Researcher: How does the starting nanobody sit on its target, the C repressor?

Target: MLTTRCAPDTSLRFMSDGVTSIHKGRQPKRPHYVREWAEQRGMRAVDLAIELDVDKSVVSRWFSGSTPSEESQAKLAAFFGCEPESLFRHPDDDWLAKFFKDRERDEVERIKSTLETAFPRKAVGQTGS

Starting nanobody: QVQLVESGGGLVQPGGSLRLSCAASGITLDNVIMGWYRQAPGKQRELVARSWSSEVTNYADSVKGRFTISRDNDKSTVYLQMNSLKPEDTAVYYCNIKFYDYVGRKFVESWGQGTQVTVSS

Co-folded model of the target and the binder:
Amino acid sequence: MLTTRCAPDTSLRFMSDGVTSIHKGRQPKRPHYVREWAEQRGMRAVDLAIELDVDKSVVSRWFSGSTPSEESQAKLAAFFGCEPESLFRHPDDDWLAKFFKDRERDEVERIKSTLETAFPRKAVGQTGS
Amino acid sequence: QVQLVESGGGLVQPGGSLRLSCAASGITLDNVIMGWYRQAPGKQRELVARSWSSEVTNYADSVKGRFTISRDNDKSTVYLQMNSLKPEDTAVYYCNIKFYDYVGRKFVESWGQGTQVTVSS
Repeated sequence: MLTTRCAPDTSLRFMSDGVTSIHKGRQPKRPHYVREWAEQRGMRAVDLAIELDVDKSVVSRWFSGSTPSEESQAKLAAFFGCEPESLFRHPDDDWLAKFFKDRERDEVERIKSTLETAFPRKAVGQTGS
Repeated sequence: QVQLVESGGGLVQPGGSLRLSCAASGITLDNVIMGWYRQAPGKQRELVARSWSSEVTNYADSVKGRFTISRDNDKSTVYLQMNSLKPEDTAVYYCNIKFYDYVGRKFVESWGQGTQVTVSS
């Protein structure tokens, strides 16, 4: 019978199914913005790799969604001039987060009120002034 | 403008110790890459130690276990503790900082003028 001659161990075939490995290996734990931080600084992957003294393949993996190690996060933050936690916010959003960090709630409310007074939003459908 | 002034160099016997200091003015040391480089006569300037943060550092292989970089952000000062000094450590030592200037939208690197370290019997 052809099945006897062609039958590899069926338990090994189930274990060698790549479906689970493929999904786990390509899904990052949480998004990060290292690519966007680099782009804001005018840095390509090769430029960043040189500055951090790491292999370009490591940077390419970060740009593809791989999460940098804690040590790499510290290096990236130092190079970009931000905090390690900033790497997980878009660079355009990080300024606001840092501006409000550690402020008392009443001060935050005063700041928000001041900004809304100084820069009022236009009503929907309104033109000019 | 950022200015770096090194101090603590001098003449020392083999096996001795020195502590170099680098005082920075015109900048706070938050989010600043700091390093020590050295240049022996006739040789290229080489990295000795780099501090990316208070906890993340790199050292040249030739100084690992003997030299320690540290920073005191309150004093805007970076240090290099050099122990078990060898004649091969004889060089001019330069402090270096590197950071991103948000106003100028560019990376800035500054160097000190250097301090001589001579290890001789």

Modeller: All three binding loops touch a largely helical surface. With each chain numbered sequentially, CDR1 places N31 against target G81 and I33 against target A78 and F79. In CDR2, W52 covers target L52, K75 and A78, while V56 meets target E71, A74 and K75. In CDR3, K98 forms a salt bridge with target E51, and Y100, Y102 and F107 gather around target R41.

The structures are computed, and each replacement's effect is inferred from a prediction rather than measured. Each mutant is built on and compared with the incumbent, the best design so far, and only a superior one takes over.

Researcher: What happens with Y100->L and Y102->R?

Modeller: Predicted binding is greatly reduced, and no reliable pose emerges. Both tyrosines lie against target R41, with Y102 also hydrogen bonding to it and to the target's G81 backbone. Removing the rings and bringing another positive charge near that arginine probably suits it poorly.

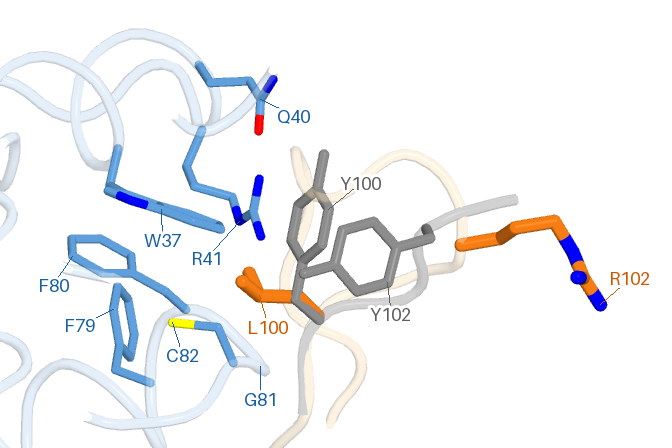
Y100->L and Y102->R overlaid on the earlier pose, with old side chains gray, new ones orange and target residues, including R41 and G81, blue. Each close-up shows one of several predicted models, with close polar atoms joined by dashes; the text counts only contacts that most of the models share.

Researcher: And I33->W?

Modeller: It underperforms badly in silico. Isoleucine fits against target A78 and F79, whereas the mutant cannot be placed with confidence. The indole may be too bulky here.

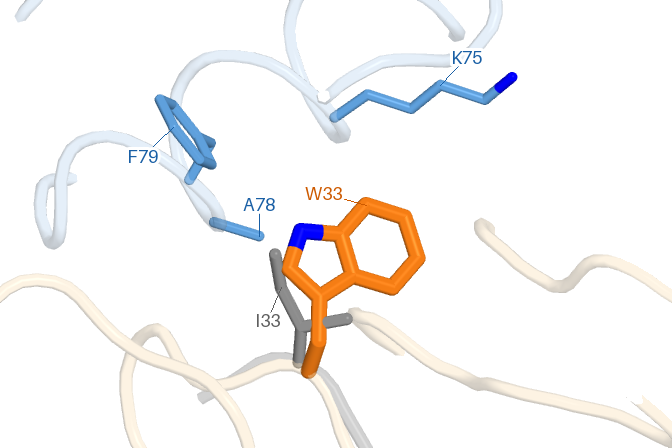
I33->W on the earlier pose, by target K75, A78 and F79.

Researcher: What about N31->Y with W52->H?

Modeller: The pair is far inferior by the score, and its pose is uncertain. Histidine offers less surface than tryptophan to target L52, K75 and A78, though the tyrosine introduced near target G81 could also contribute.

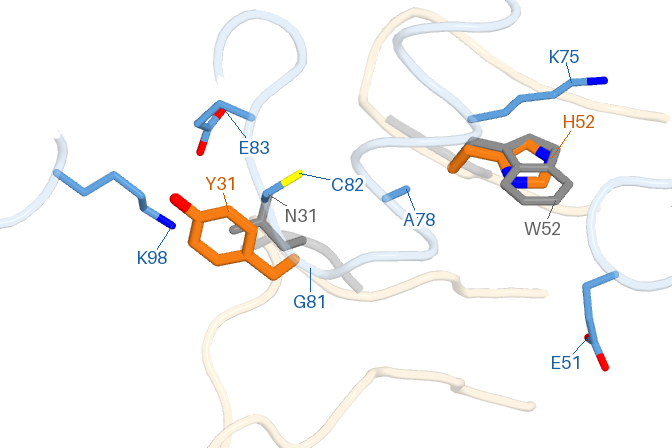
N31->Y and W52->H on the earlier pose, by target K75, A78 and G81.

Researcher: Y102->I with F107->W?

Modeller: Predicted binding is reduced. W107 keeps the phenylalanine's contacts with target R41, M43 and F79 and adds a hydrogen bond to the R41 backbone. I102, however, makes no lasting contact, and losing the tyrosine's packing and hydrogen bonds may outweigh that addition.

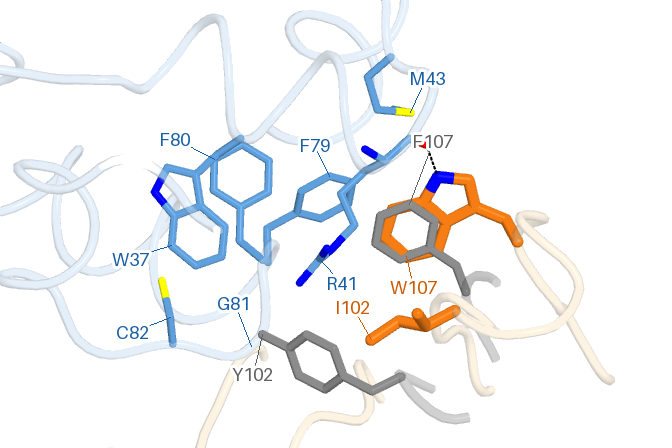
Y102->I and F107->W beside target R41, M43, F79 and G81.

Researcher: How do Y100->E and F107->Y fare?

Modeller: They are predicted to destabilize the complex severely, leaving no dependable pose. Glutamate could in principle pair with target R41, but lacks the flat face that Y100 lays against it. The effect of Y107 cannot be separated here.

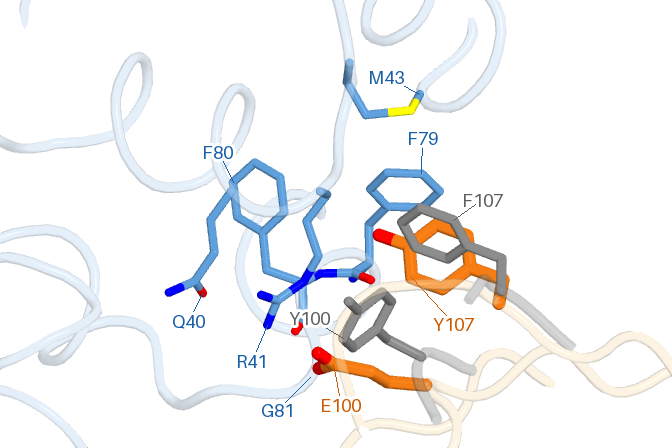
Y100->E and F107->Y on the earlier pose, by target R41, M43 and F79.

Researcher: And W52->E with Y100->Q?

Modeller: This mutant is far inferior by the score and has no clear placement. Flexible polar chains replace the rings resting on target L52, K75, A78 and R41, probably sacrificing packing in both CDR2 and CDR3.

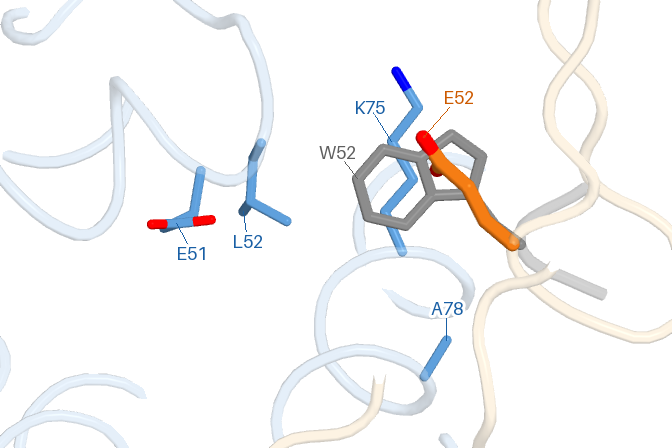
W52->E on the earlier pose, by target L52, K75 and A78.

Researcher: What do N31->F and I33->V do?

Modeller: Together they outperform the incumbent in silico, and both are carried forward. Where asparagine meets only target G81, F31 extends along the loop to C82 and E83. The smaller V33 keeps target A78 but gives up F79. Broader coverage of the loop plausibly helps, though the replacements arrive together.

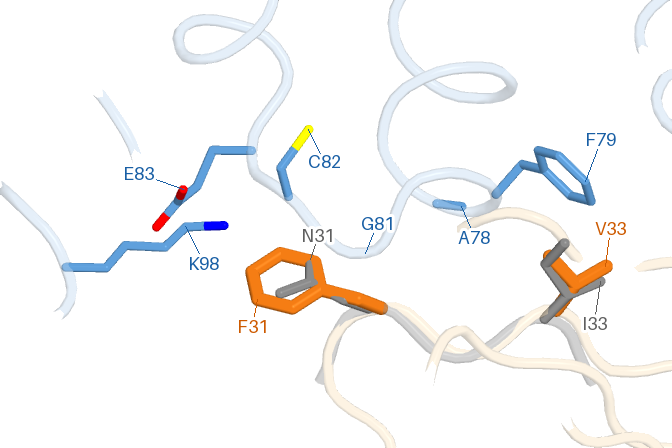
N31->F and I33->V beside target A78, F79, G81, C82 and E83.

Researcher: Then F31->G?

Modeller: Predicted binding is sharply reduced, with no trustworthy pose. Glycine has no side chain to cover target G81, C82 and E83, and may also loosen CDR1.

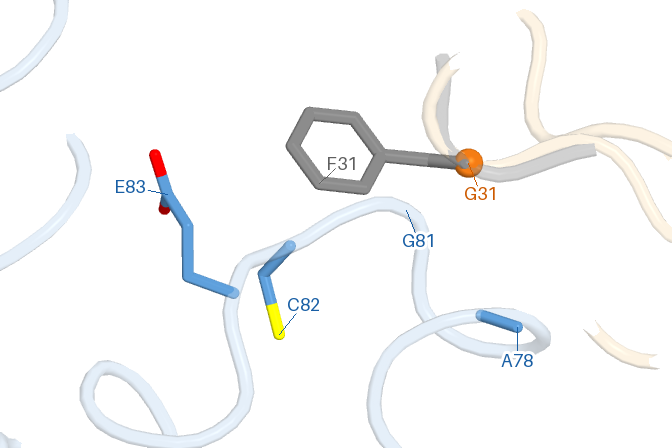
F31->G on the earlier pose, by target G81, C82 and E83.

Researcher: What about F107->S?

Modeller: It is predicted to destabilize the complex greatly, and the pose is unresolved. Serine is presumably too small and polar to replace a ring nestled against target R41, M43 and F79.

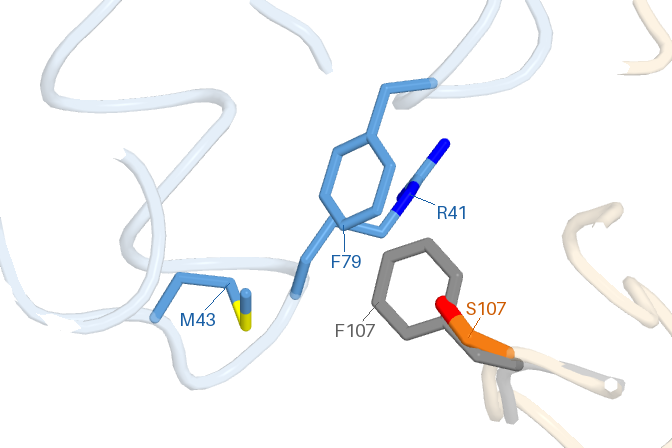
F107->S on the earlier pose, by target R41, M43 and F79.

Researcher: And F31->L?

Modeller: By the score, it is far inferior. Leucine still touches target G81 and C82 but misses E83. Hydrophobicity alone seems insufficient, and phenylalanine's reach and flat face may fit this loop better.

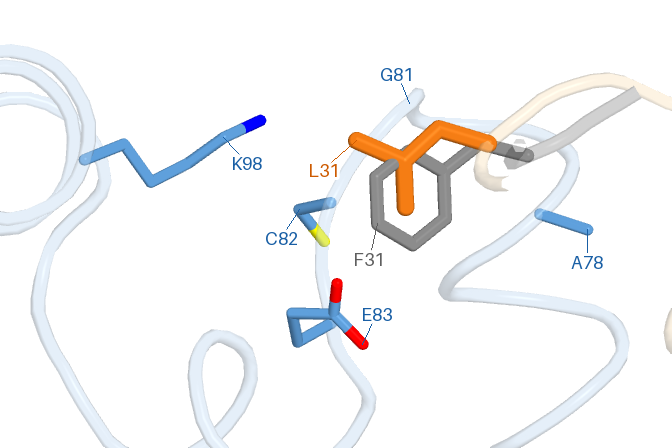
F31->L beside target G81, C82 and E83.

Researcher: F31->I together with F107->K?

Modeller: The mutant underperforms heavily in silico, and the nanobody shifts. I31 has no consistent partner, while K107 leaves the old patch for target I50, perhaps repelled by target R41. Binder W52 also loses target A78, binder V56 loses target K75, and the hydrogen bond from Y102 to target R41 disappears.

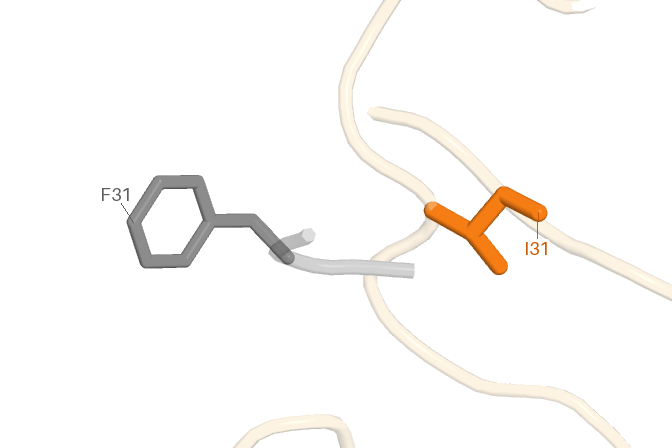
F31->I, with the old binder overlaid on the new pose.

Researcher: What does F107->Y do alone?

Modeller: Predicted binding is improved, making this the incumbent. The ring stays against target R41, M43 and F79 and gains a hydrogen bond to the F79 backbone, presumably through its hydroxyl. Binder Y102 also gains one to the target's F80 backbone. This suggests Y100->E was the liability in the earlier pairing, although CDR1 has changed since.

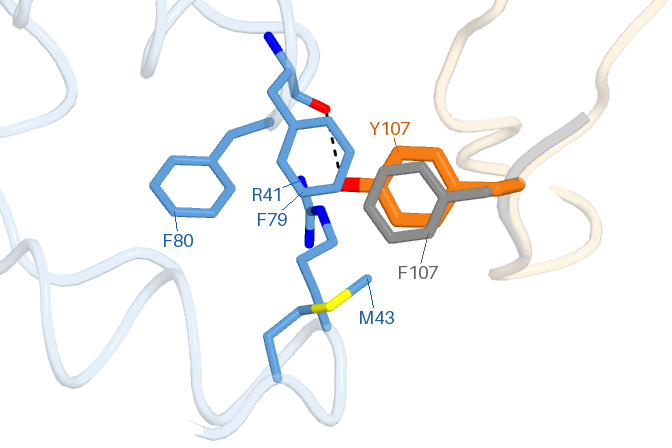
F107->Y beside target R41, M43, F79 and F80.

Researcher: How about F31->L with Y102->F?

Modeller: They are predicted to destabilize the complex strongly. L31 only grazes the target loop that F31 covers. Lacking a hydroxyl, F102 merely brushes target R41, and the hydrogen bonds to it and to the target's F80 and G81 backbone vanish. Since F31->L is costly alone, the hydroxyl's share is uncertain.

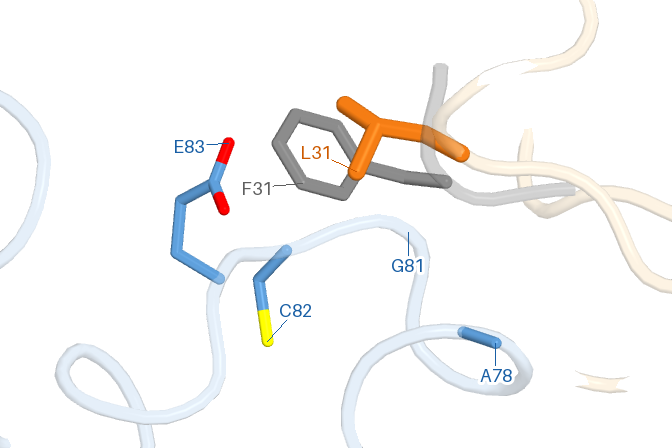
F31->L beside target A78, G81, C82 and E83.

Researcher: And S53->T with Y100->W?

Modeller: This mutant is superior by the score and becomes the incumbent. In CDR2, T53 skims target A74 just as serine does, and W100 rests on target R41 like the tyrosine. A larger ring may cover the arginine better, but the contacts do not explain the gain. Binder W52 and V56 even lose their packing on target A78 and A74, respectively.

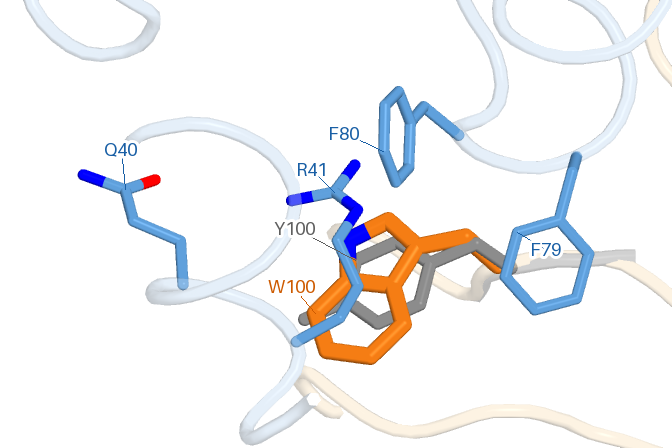
Y100->W beside target Q40, R41, F79 and F80.

Researcher: What follows from W52->D and Y107->W?

Modeller: Predicted binding is greatly reduced, without a credible pose. Aspartate cannot reproduce the indole's broad contact with target L52 and K75, and W107 lacks the hydroxyl that likely bonds to the target's F79 backbone. Either could matter.

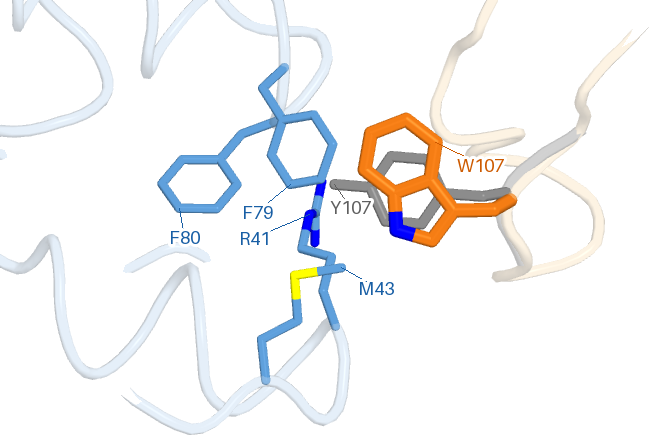
Y107->W on the earlier pose, by target R41, M43 and F79.

Researcher: F31->H with K98->N?

Modeller: In silico it underperforms by a wide margin, and the pose moves. H31 lies on target G81 and C82 and hydrogen bonds to E83 and the C82 backbone. Binder N98, shorter and uncharged, loses the salt bridge to target E51 and hardly reaches target F79, where the lysine rests. The new hydrogen bonds apparently do not compensate.

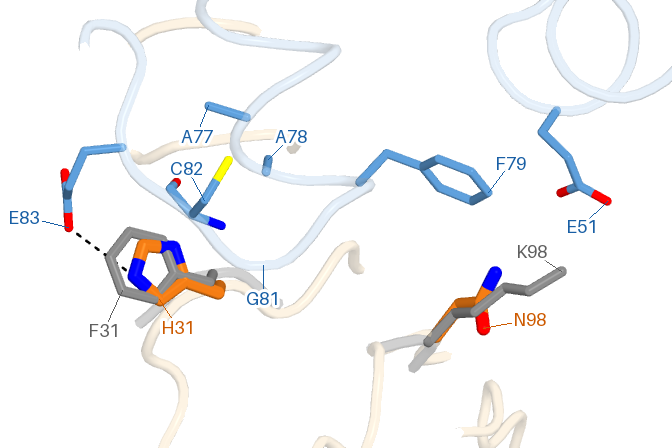
F31->H and K98->N beside target E51, F79, C82 and E83.

Researcher: And F31->S with W100->Q?

Modeller: It is far inferior by the score and docks differently. S31 leaves the target loop and only brushes target I50, while Q100 trades target R41 for I50 and a hydrogen bond to the target's V54 backbone. Removing both rings probably releases the original orientation.

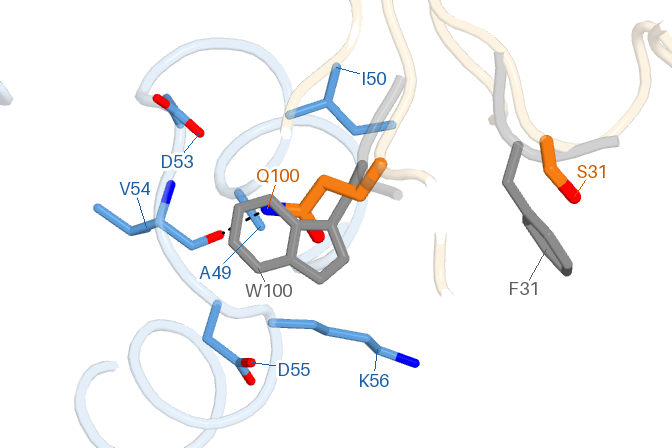
F31->S and W100->Q near target I50, D53 and V54, with the old binder overlaid on the new pose.

Researcher: Which design is best overall?

Modeller: The incumbent carrying N31->F, I33->V, S53->T, Y100->W and F107->Y. Its predicted binding is much improved over the start, and its interface is confidently modelled. There, binder R50 also hydrogen bonds to the target's E51 backbone, and Y102 touches target W95.

Final nanobody: QVQLVESGGGLVQPGGSLRLSCAASGITLDFVVMGWYRQAPGKQRELVARSWTSEVTNYADSVKGRFTISRDNDKSTVYLQMNSLKPEDTAVYYCNIKFWDYVGRKYVESWGQGTQVTVSS

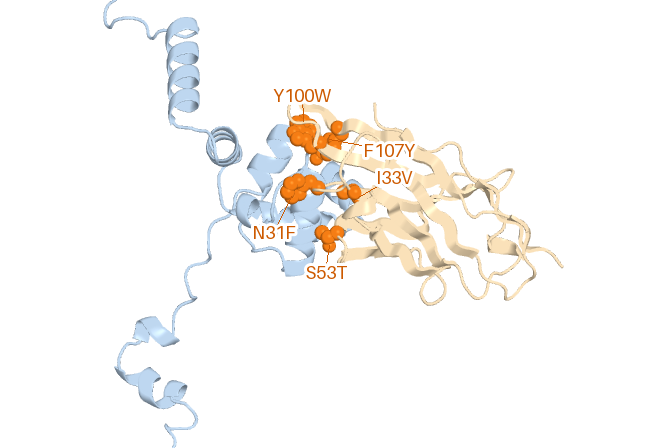
The final complex, with the target pale blue, the binder pale orange and side chains that differ from the start as orange spheres.

Researcher: What does this target want from a binder?

Modeller: The predictions favor aromatic packing supported by hydrogen bonds to the target backbone. Around target R41, that means a large ring at binder position 100 and tyrosines at 102 and 107, bonding to the target backbone from F79 to G81. Phenylalanine is preferred at binder position 31, covering target G81 to E83, with a compact hydrophobic residue at 33 against target A78.

They also favor keeping binder W52 on target L52 and K75, and binder K98 paired with target E51, although the evidence for positions 52, 98, 100 and 102 comes only from paired replacements. They disfavor tryptophan at 33, small or aliphatic substitutes for F31, and exchanging the interface rings for small polar or charged side chains.